Redesigning a minibinder for NusB

The target is the bacterial transcription antitermination protein NusB: MTARNKARAAARLAAVQALYQHDMEATPQASLLDEFHRHRLGMEIDEDQYAKAETAFFDDVVKGVIARRDEIDEILTGKLAEGWSLARLDKTMLQILRCGAWELMARADVPTGAAISEYVDVAHAFFEAREAKFVNGVLDSVAKAVR

The starting minibinder is: MSKAEIARRMRRRAFALLMKTGNHKDVKRFFLLSNKLQEALLDGKISIEEFDKKLDDFIEELASQ

Computed backbone of the complex, before any changes:
């Protein structure tokens, strides 16, 4: 994985964690972004040419998901099996799906398969293969609706 | 020490680990260990200095694979 790709992957992981914190602790958006910027999203190697761009990507995801929460949640609810609700999902899983859906909706510059694959990878940081397959299936269904 | 501060210390290292290895499964292994250390820290069984040292040692171990 290239340095740029690793930085983008860290930004996606960071965005999922930030949104989890936002939901669980009601952390204001500005404080949330500031906290994650202070740690440079884990970019301890001098990769300044990518650091600003991937910090901007992180901000875009977090701000975008918060701003479009109701729209994103409505789309996701429509892709779950009947009788399921977002409230029944693991809270980290919910954030992965929200970020993935947002990226599919808002980032036409990212190919569909790449965006889905990246959030399947994030799922591997928290869950087993079954959960990663679930993320793939839900986001594939979202992509068919919004791409 | 607050849970939020502990989470921040863990997240910083998880992000650094992902930057080094590019492998989200290494991050999962890191979280499994660090969650156990978090319990010990909250219970007062280890100091914050020992917590940070153990996290850094684990990062080094995972990054060297």
């Amino acid at each position: 994985m290239t340095a740029r790709n690793k930085a983008r992957a860290a930004a996606r992981l960071a965005a999922v964690q930030a949104l989890y914190q936002h939901d669980m602790e009601a952390t204001p958006q500005a404080s949330l972004l500031d906290e994650f910027h202070r740690h440079r999203l884990g970019m301890e190697i001098d990769e300044d040419q990518y650091a600003k761009a991937e910090t901007a990507f992180f901000d875009d995801v977090v701000k975008g998901v918060i701003a479009r929460r109701d729209e994103i949640d409505e789309i996701l609810t429509g892709k779950l099996a009947e009788g399921w609700s977002l409230a029944r999902l693991d809270k980290t899983m919910l954030q992965i799906l929200r970020c993935g859906a947002w990226e599919l909706m808002a980032r036409a510059d990212v190919p569909t398969g790449a965006a889905i694959s990246e959030y399947v990878d994030v799922a591997h940081a928290f869950f087993e293969a079954r959960e990663a397959k679930f993320v793939n299936g839900v986001l594939d269904s979202v992509a068919k609706a919004v791409r | 020490m607050s849970k939020a501060e502990i989470a921040r210390r863990m997240r910083r290292r998880a992000f650094a680990l992902l930057m080094k290895t590019g492998n989200h499964k290494d991050v999962k292994r890191f979280f499994l260990l660090s969650n156990k250390l978090q319990e010990a820290l909250l219970d007062g069984k280890i100091s914050i200095e020992e917590f940070d040292k153990k996290l850094d040692d684990f990062i080094e171990e995972l990054a060297s694979q």

Nothing here is measured experimentally; the structures and binding effects are all computational predictions.

With serine in place of the binder's Arg8 and phenylalanine in place of Val27, predicted binding is worse. Arg8, in helix 1, lies against NusB's Glu35 and hydrogen-bonds to its His39, while Val27, in helix 2, touches target Ala125. The variant cannot be placed reliably on NusB, and neither swap can be blamed alone. The starting design remains the running best.

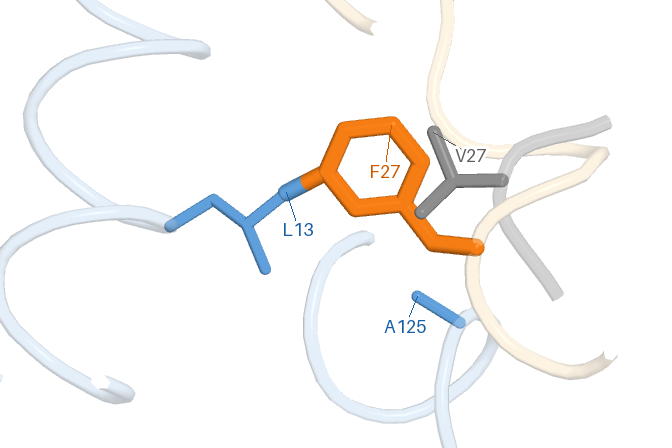
Phenylalanine (orange) in place of Val27 (gray), with target Leu13 and Ala125 (blue). These views use one predicted model apiece and draw its polar contacts as dashes; the text goes by what most predictions agree on, which may be fewer bonds.

I'd call arginine in place of Ala4 a predicted winner. The alanine, in helix 1, makes no lasting contact, whereas arginine forms salt bridges with target Glu25 and Glu35. Its length and positive charge probably let it use an acidic patch beyond alanine's reach. This design becomes the running best.

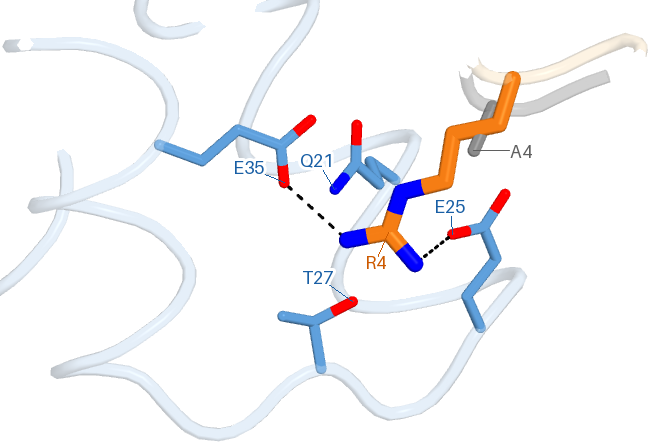
Arginine in place of Ala4, with target Glu25 and Glu35.

For leucine in place of Arg11, predicted affinity is severely compromised. This helix 1 arginine rests against target Gln17 and Phe36 and pairs with Glu35. Leucine is shorter and uncharged, so it presumably sacrifices both reach and the salt bridge. Arg11 stays.

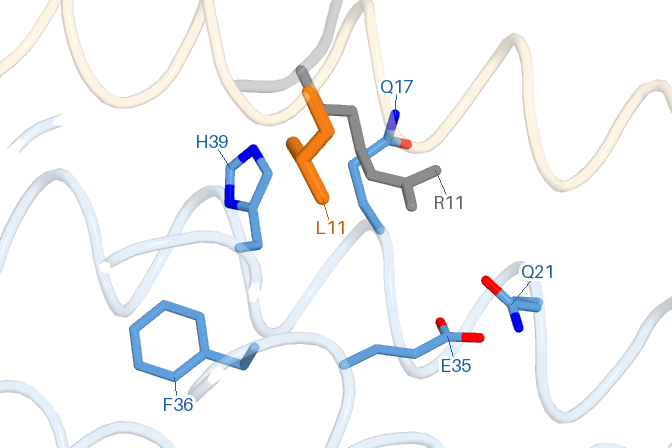
Leucine in place of Arg11, with target Gln17, Gln21, Glu35 and Phe36.

With lysine in place of Met19 and arginine in place of His24, modelled binding is far worse. Met19, in helix 1, touches NusB's Lys6, Ala7 and Ala10; His24, in helix 2, nestles against its Asp121, Val122, His124 and Ala125. Either site may be a poor home for a long, charged side chain. Both swaps are dropped.

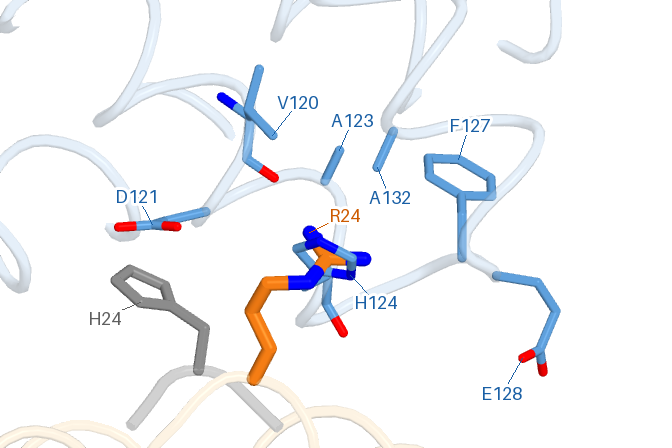
Arginine in place of His24, overlaid on the earlier pose, with target Asp121, His124 and Glu128.

I'd call glutamine in place of Gly22, with phenylalanine in place of Lys28, a heavy loser in predicted binding. Gly22, in a loop, only grazes target Met1 and Lys6. Lys28, in helix 2, touches target Ala125, hydrogen-bonds to the backbone of Phe127 and forms a salt bridge with Glu128. A phenyl ring can make neither polar link, and the loop may also miss glycine's flexibility. Neither swap is kept.

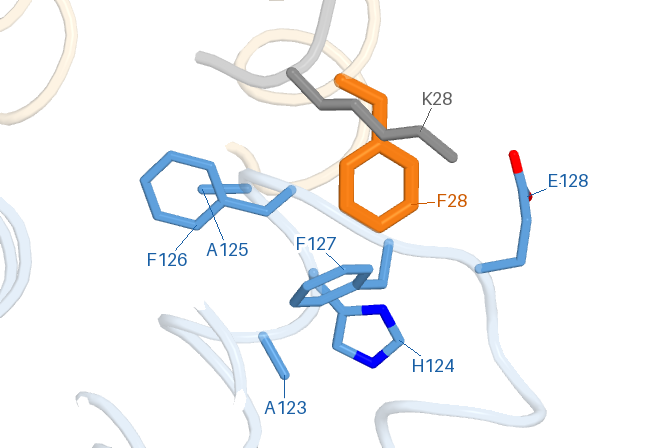
Phenylalanine in place of Lys28, overlaid on the earlier pose, with target Ala125, Phe127 and Glu128.

For asparagine in place of Arg11 and tyrosine in place of Leu18, computed affinity falls sharply. Asparagine cannot replace the salt bridge to target Glu35. Leu18, in helix 1, covers a nonpolar patch of NusB formed by Ala9, Ala10 and Leu13, where tyrosine may be too bulky. The running best is unchanged.

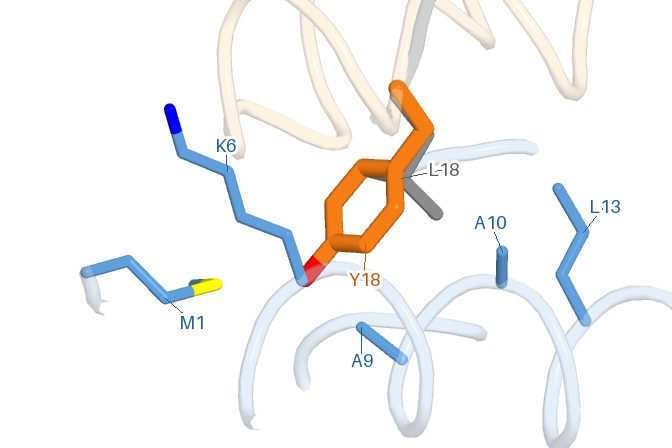
Tyrosine in place of Leu18, overlaid on the earlier pose, with target Ala9, Ala10 and Leu13.

With lysine in place of Arg4 and alanine in place of Arg11, binding is expected to be much worse. Lysine preserves the charge facing target Glu25 and Glu35, while alanine removes most of the side chain that meets target Gln17, Phe36 and Glu35. Losing Arg11 is the likelier cause, though this step does not isolate it. Both arginines stay.

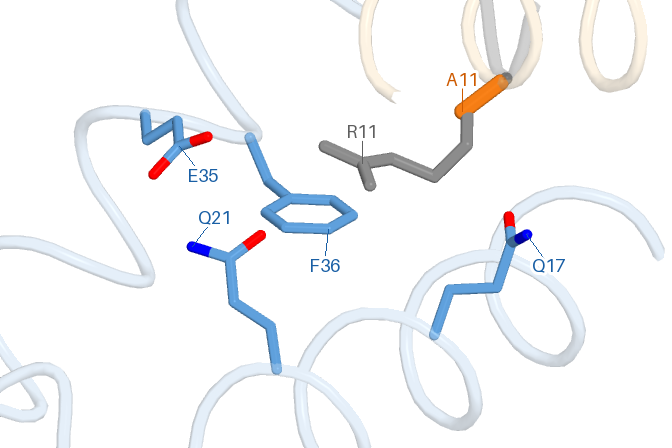
Alanine in place of Arg11, overlaid on the earlier pose, with target Gln17, Glu35 and Phe36.

I'd call glutamate in place of Arg4, with lysine in place of His24, a predicted loser by a wide margin. Glutamate probably repels target Glu25 and Glu35, the former salt-bridge partners. Lysine may also fit less well than histidine's ring against target Asp121, Val122, His124 and Ala125. The pair is discarded.

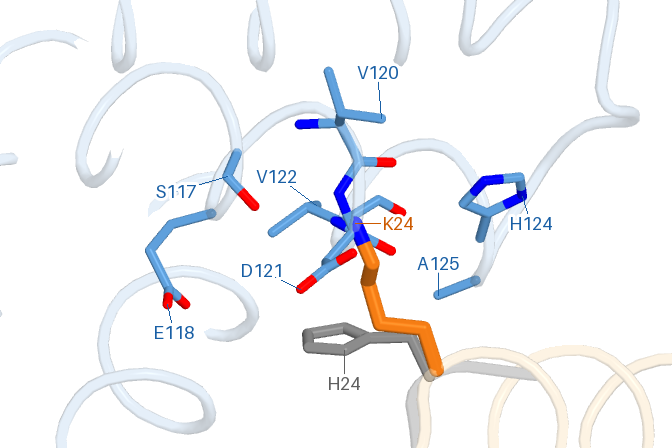
Lysine in place of His24, overlaid on the earlier pose, with target Asp121, Val122, His124 and Ala125.

For phenylalanine in place of Ala16 and tryptophan in place of Phe31, modelled affinity is badly compromised. Ala16, in helix 1, has no persistent partner at this stage, and Phe31, in helix 2, leans on target Phe126. Both swaps add bulk, but without a dependable model of the complex, crowding is only a guess. Neither goes forward.

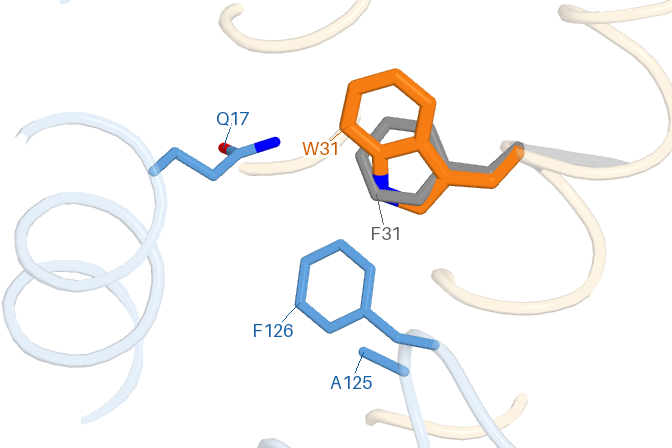
Tryptophan in place of Phe31, overlaid on the earlier pose, with target Gln17, Ala125 and Phe126.

With tyrosine in place of Arg11 and phenylalanine in place of Val27, predicted binding is far worse. Tyrosine is large but lacks the charge to pair with target Glu35, and phenylalanine may overfill the space beside target Ala125. Their effects cannot be separated, and the running best stands.

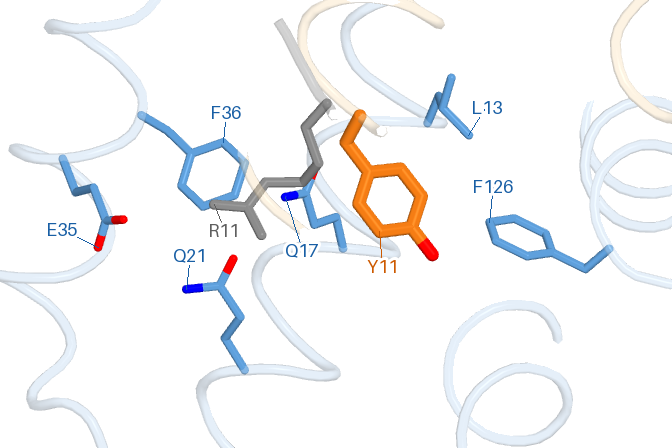
Tyrosine in place of Arg11, with target Gln17, Gln21, Glu35 and Phe36.

I'd call valine in place of Met19, with arginine in place of Lys28, a winner for predicted binding. Where methionine meets NusB's Lys6, Ala7 and Ala10, valine meets its loop residues Gly42 and Met43. Arginine keeps the backbone hydrogen bond to target Phe127 and the salt bridge to Glu128, and spreads its packing beyond target Ala125 to His124, Phe127 and Glu128. Either change could account for the gain, and both enter the running best.

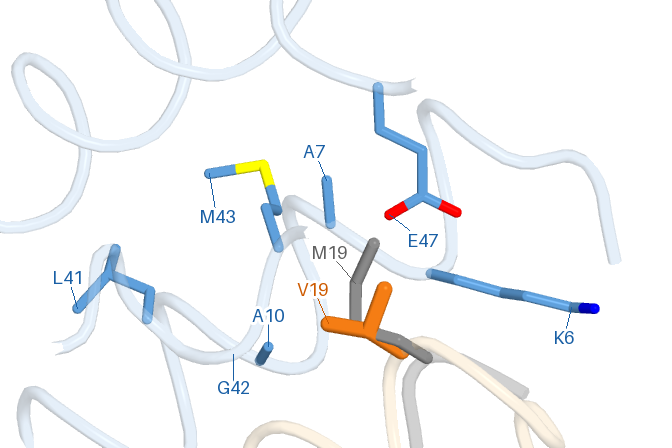
Valine in place of Met19, with target Lys6, Ala7, Ala10, Gly42 and Met43.

For phenylalanine in place of Leu18 and isoleucine in place of Val19, expected affinity is greatly reduced. Leu18 sits on target Ala9, Ala10 and Leu13, and Val19 on target Gly42 and Met43. Both replacements are nonpolar but larger, suggesting that shape matters here as well as hydrophobicity. Neither is retained.

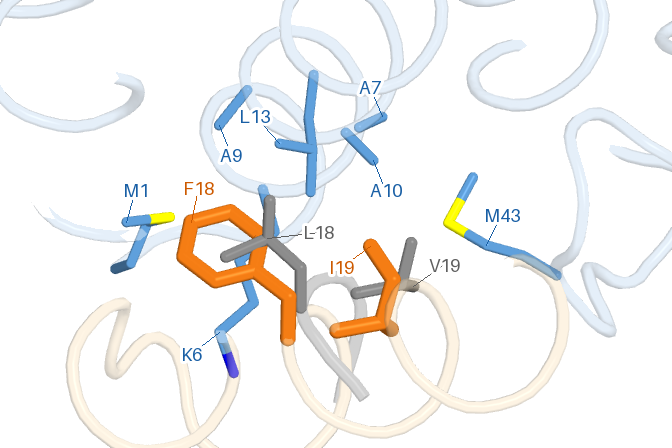
Phenylalanine in place of Leu18 and isoleucine in place of Val19, with target Ala9, Ala10, Leu13 and Met43.

With alanine in place of Leu18, computed binding is essentially unaffected. The contacts with target Ala9, Ala10 and Leu13 disappear, which does not explain the even result. The binder also adopts a different pose, so this step cannot show that leucine is dispensable in the original one. The running best keeps Leu18.

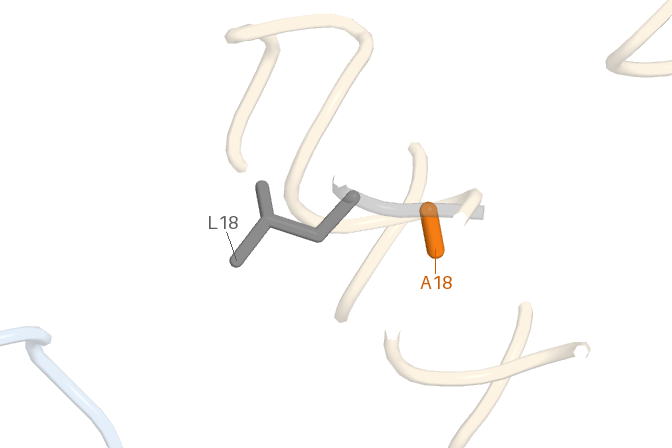
Alanine in place of Leu18, with the old binder overlaid on the new pose.

I'd call glycine in place of Arg8, with arginine in place of Lys54, a predicted winner. By now Arg8 lies against target Glu35 in a salt bridge, whereas glycine merely brushes target His39. Position 54, in helix 3, makes no sustained contact before or after. The contacts do not explain the gain, and neither swap can claim it alone. Both join the running best.

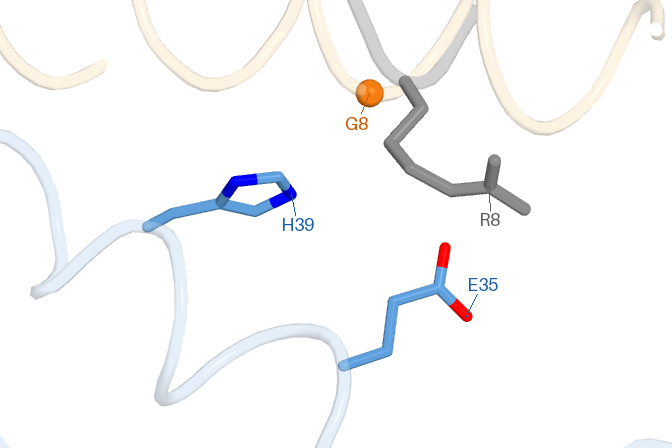
Glycine in place of Arg8, with target Glu35 and His39.

For valine in place of Ala16 and phenylalanine in place of Leu18, predicted affinity is severely compromised. Ala16 now rests on target Gly42, where a branched side chain may not fit, and a ring at position 18 may crowd target Ala9, Ala10 and Leu13. Both swaps are set aside.

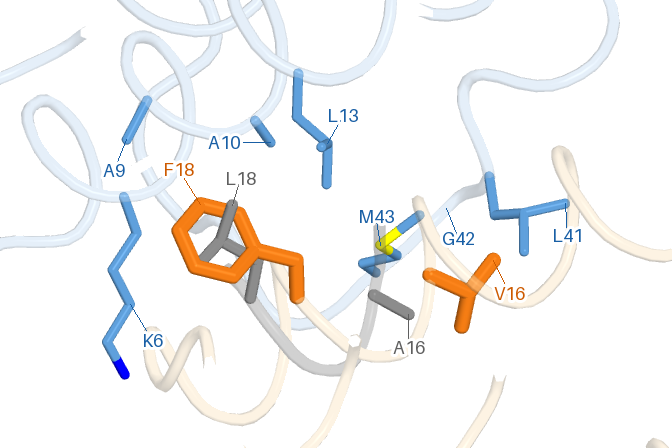
Valine in place of Ala16 and phenylalanine in place of Leu18, with target Ala9, Ala10, Leu13 and Gly42.

With leucine in place of Arg11, now in the updated running best, modelled binding is again far worse. Here the arginine hydrogen-bonds to target Gln21, besides touching Gln17 and Phe36 and pairing with Glu35. Leucine offers neither polar interaction, which probably explains the loss. Arg11 is kept.

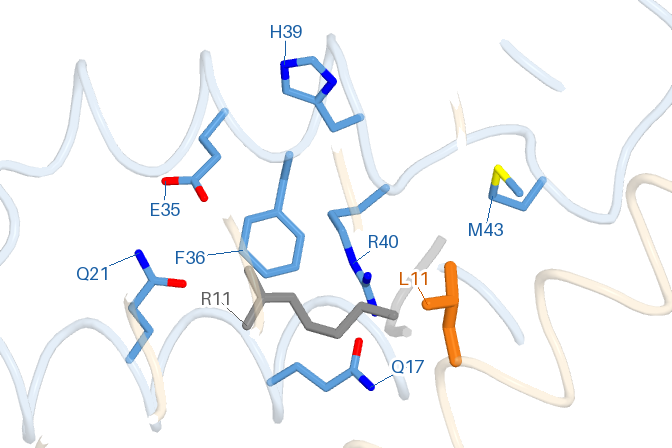
Leucine in place of Arg11, with target Gln17, Gln21, Glu35 and Phe36.

The overall best design carries Arg4, Gly8, Val19, Arg28 and Arg54, and is predicted to bind far better than the start: MSKREIAGRMRRRAFALLVKTGNHKDVRRFFLLSNKLQEALLDGKISIEEFDKRLDDFIEELASQ

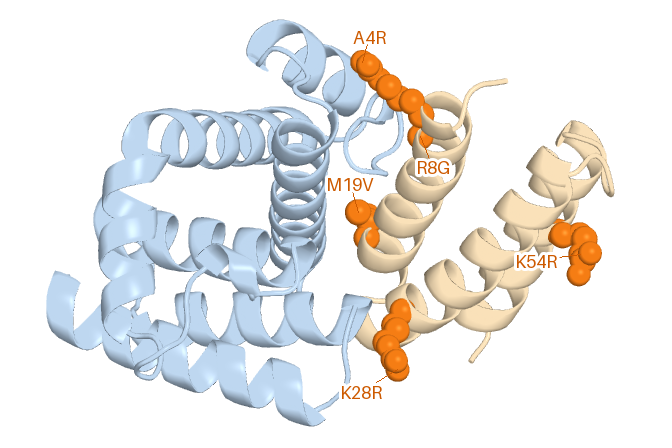
The final complex, with NusB pale blue, the binder pale orange and side chains that differ from the start as orange spheres.

The predictions favor a binder that sets positive charges against NusB's glutamates, around closely fitted nonpolar contacts. On helix 1, Arg4 and Arg11 both pair with target Glu35, and the case for each rests on single swaps. On helix 2, Arg28 pairs with target Glu128. The binder's Phe15, never varied, lies among target Leu13, Ala14, Phe36, His39 and Leu41. Small or medium nonpolar side chains appear to suit the nearby sites: Ala16 and Val19 at the target loop around Gly42, and Leu18 on target Ala9, Ala10 and Leu13. The binder's His24 ring, compact Val27 and aromatic Phe31 cover the target helix from Asp121 to Phe126.

Above all, the predictions disfavor replacing Arg11. Less certainly, because these swaps come in pairs, they argue against an acid at binder position 4, loss of the charge at 28, long positive side chains at 19 or 24, and extra bulk at 16, 18, 27 or 31.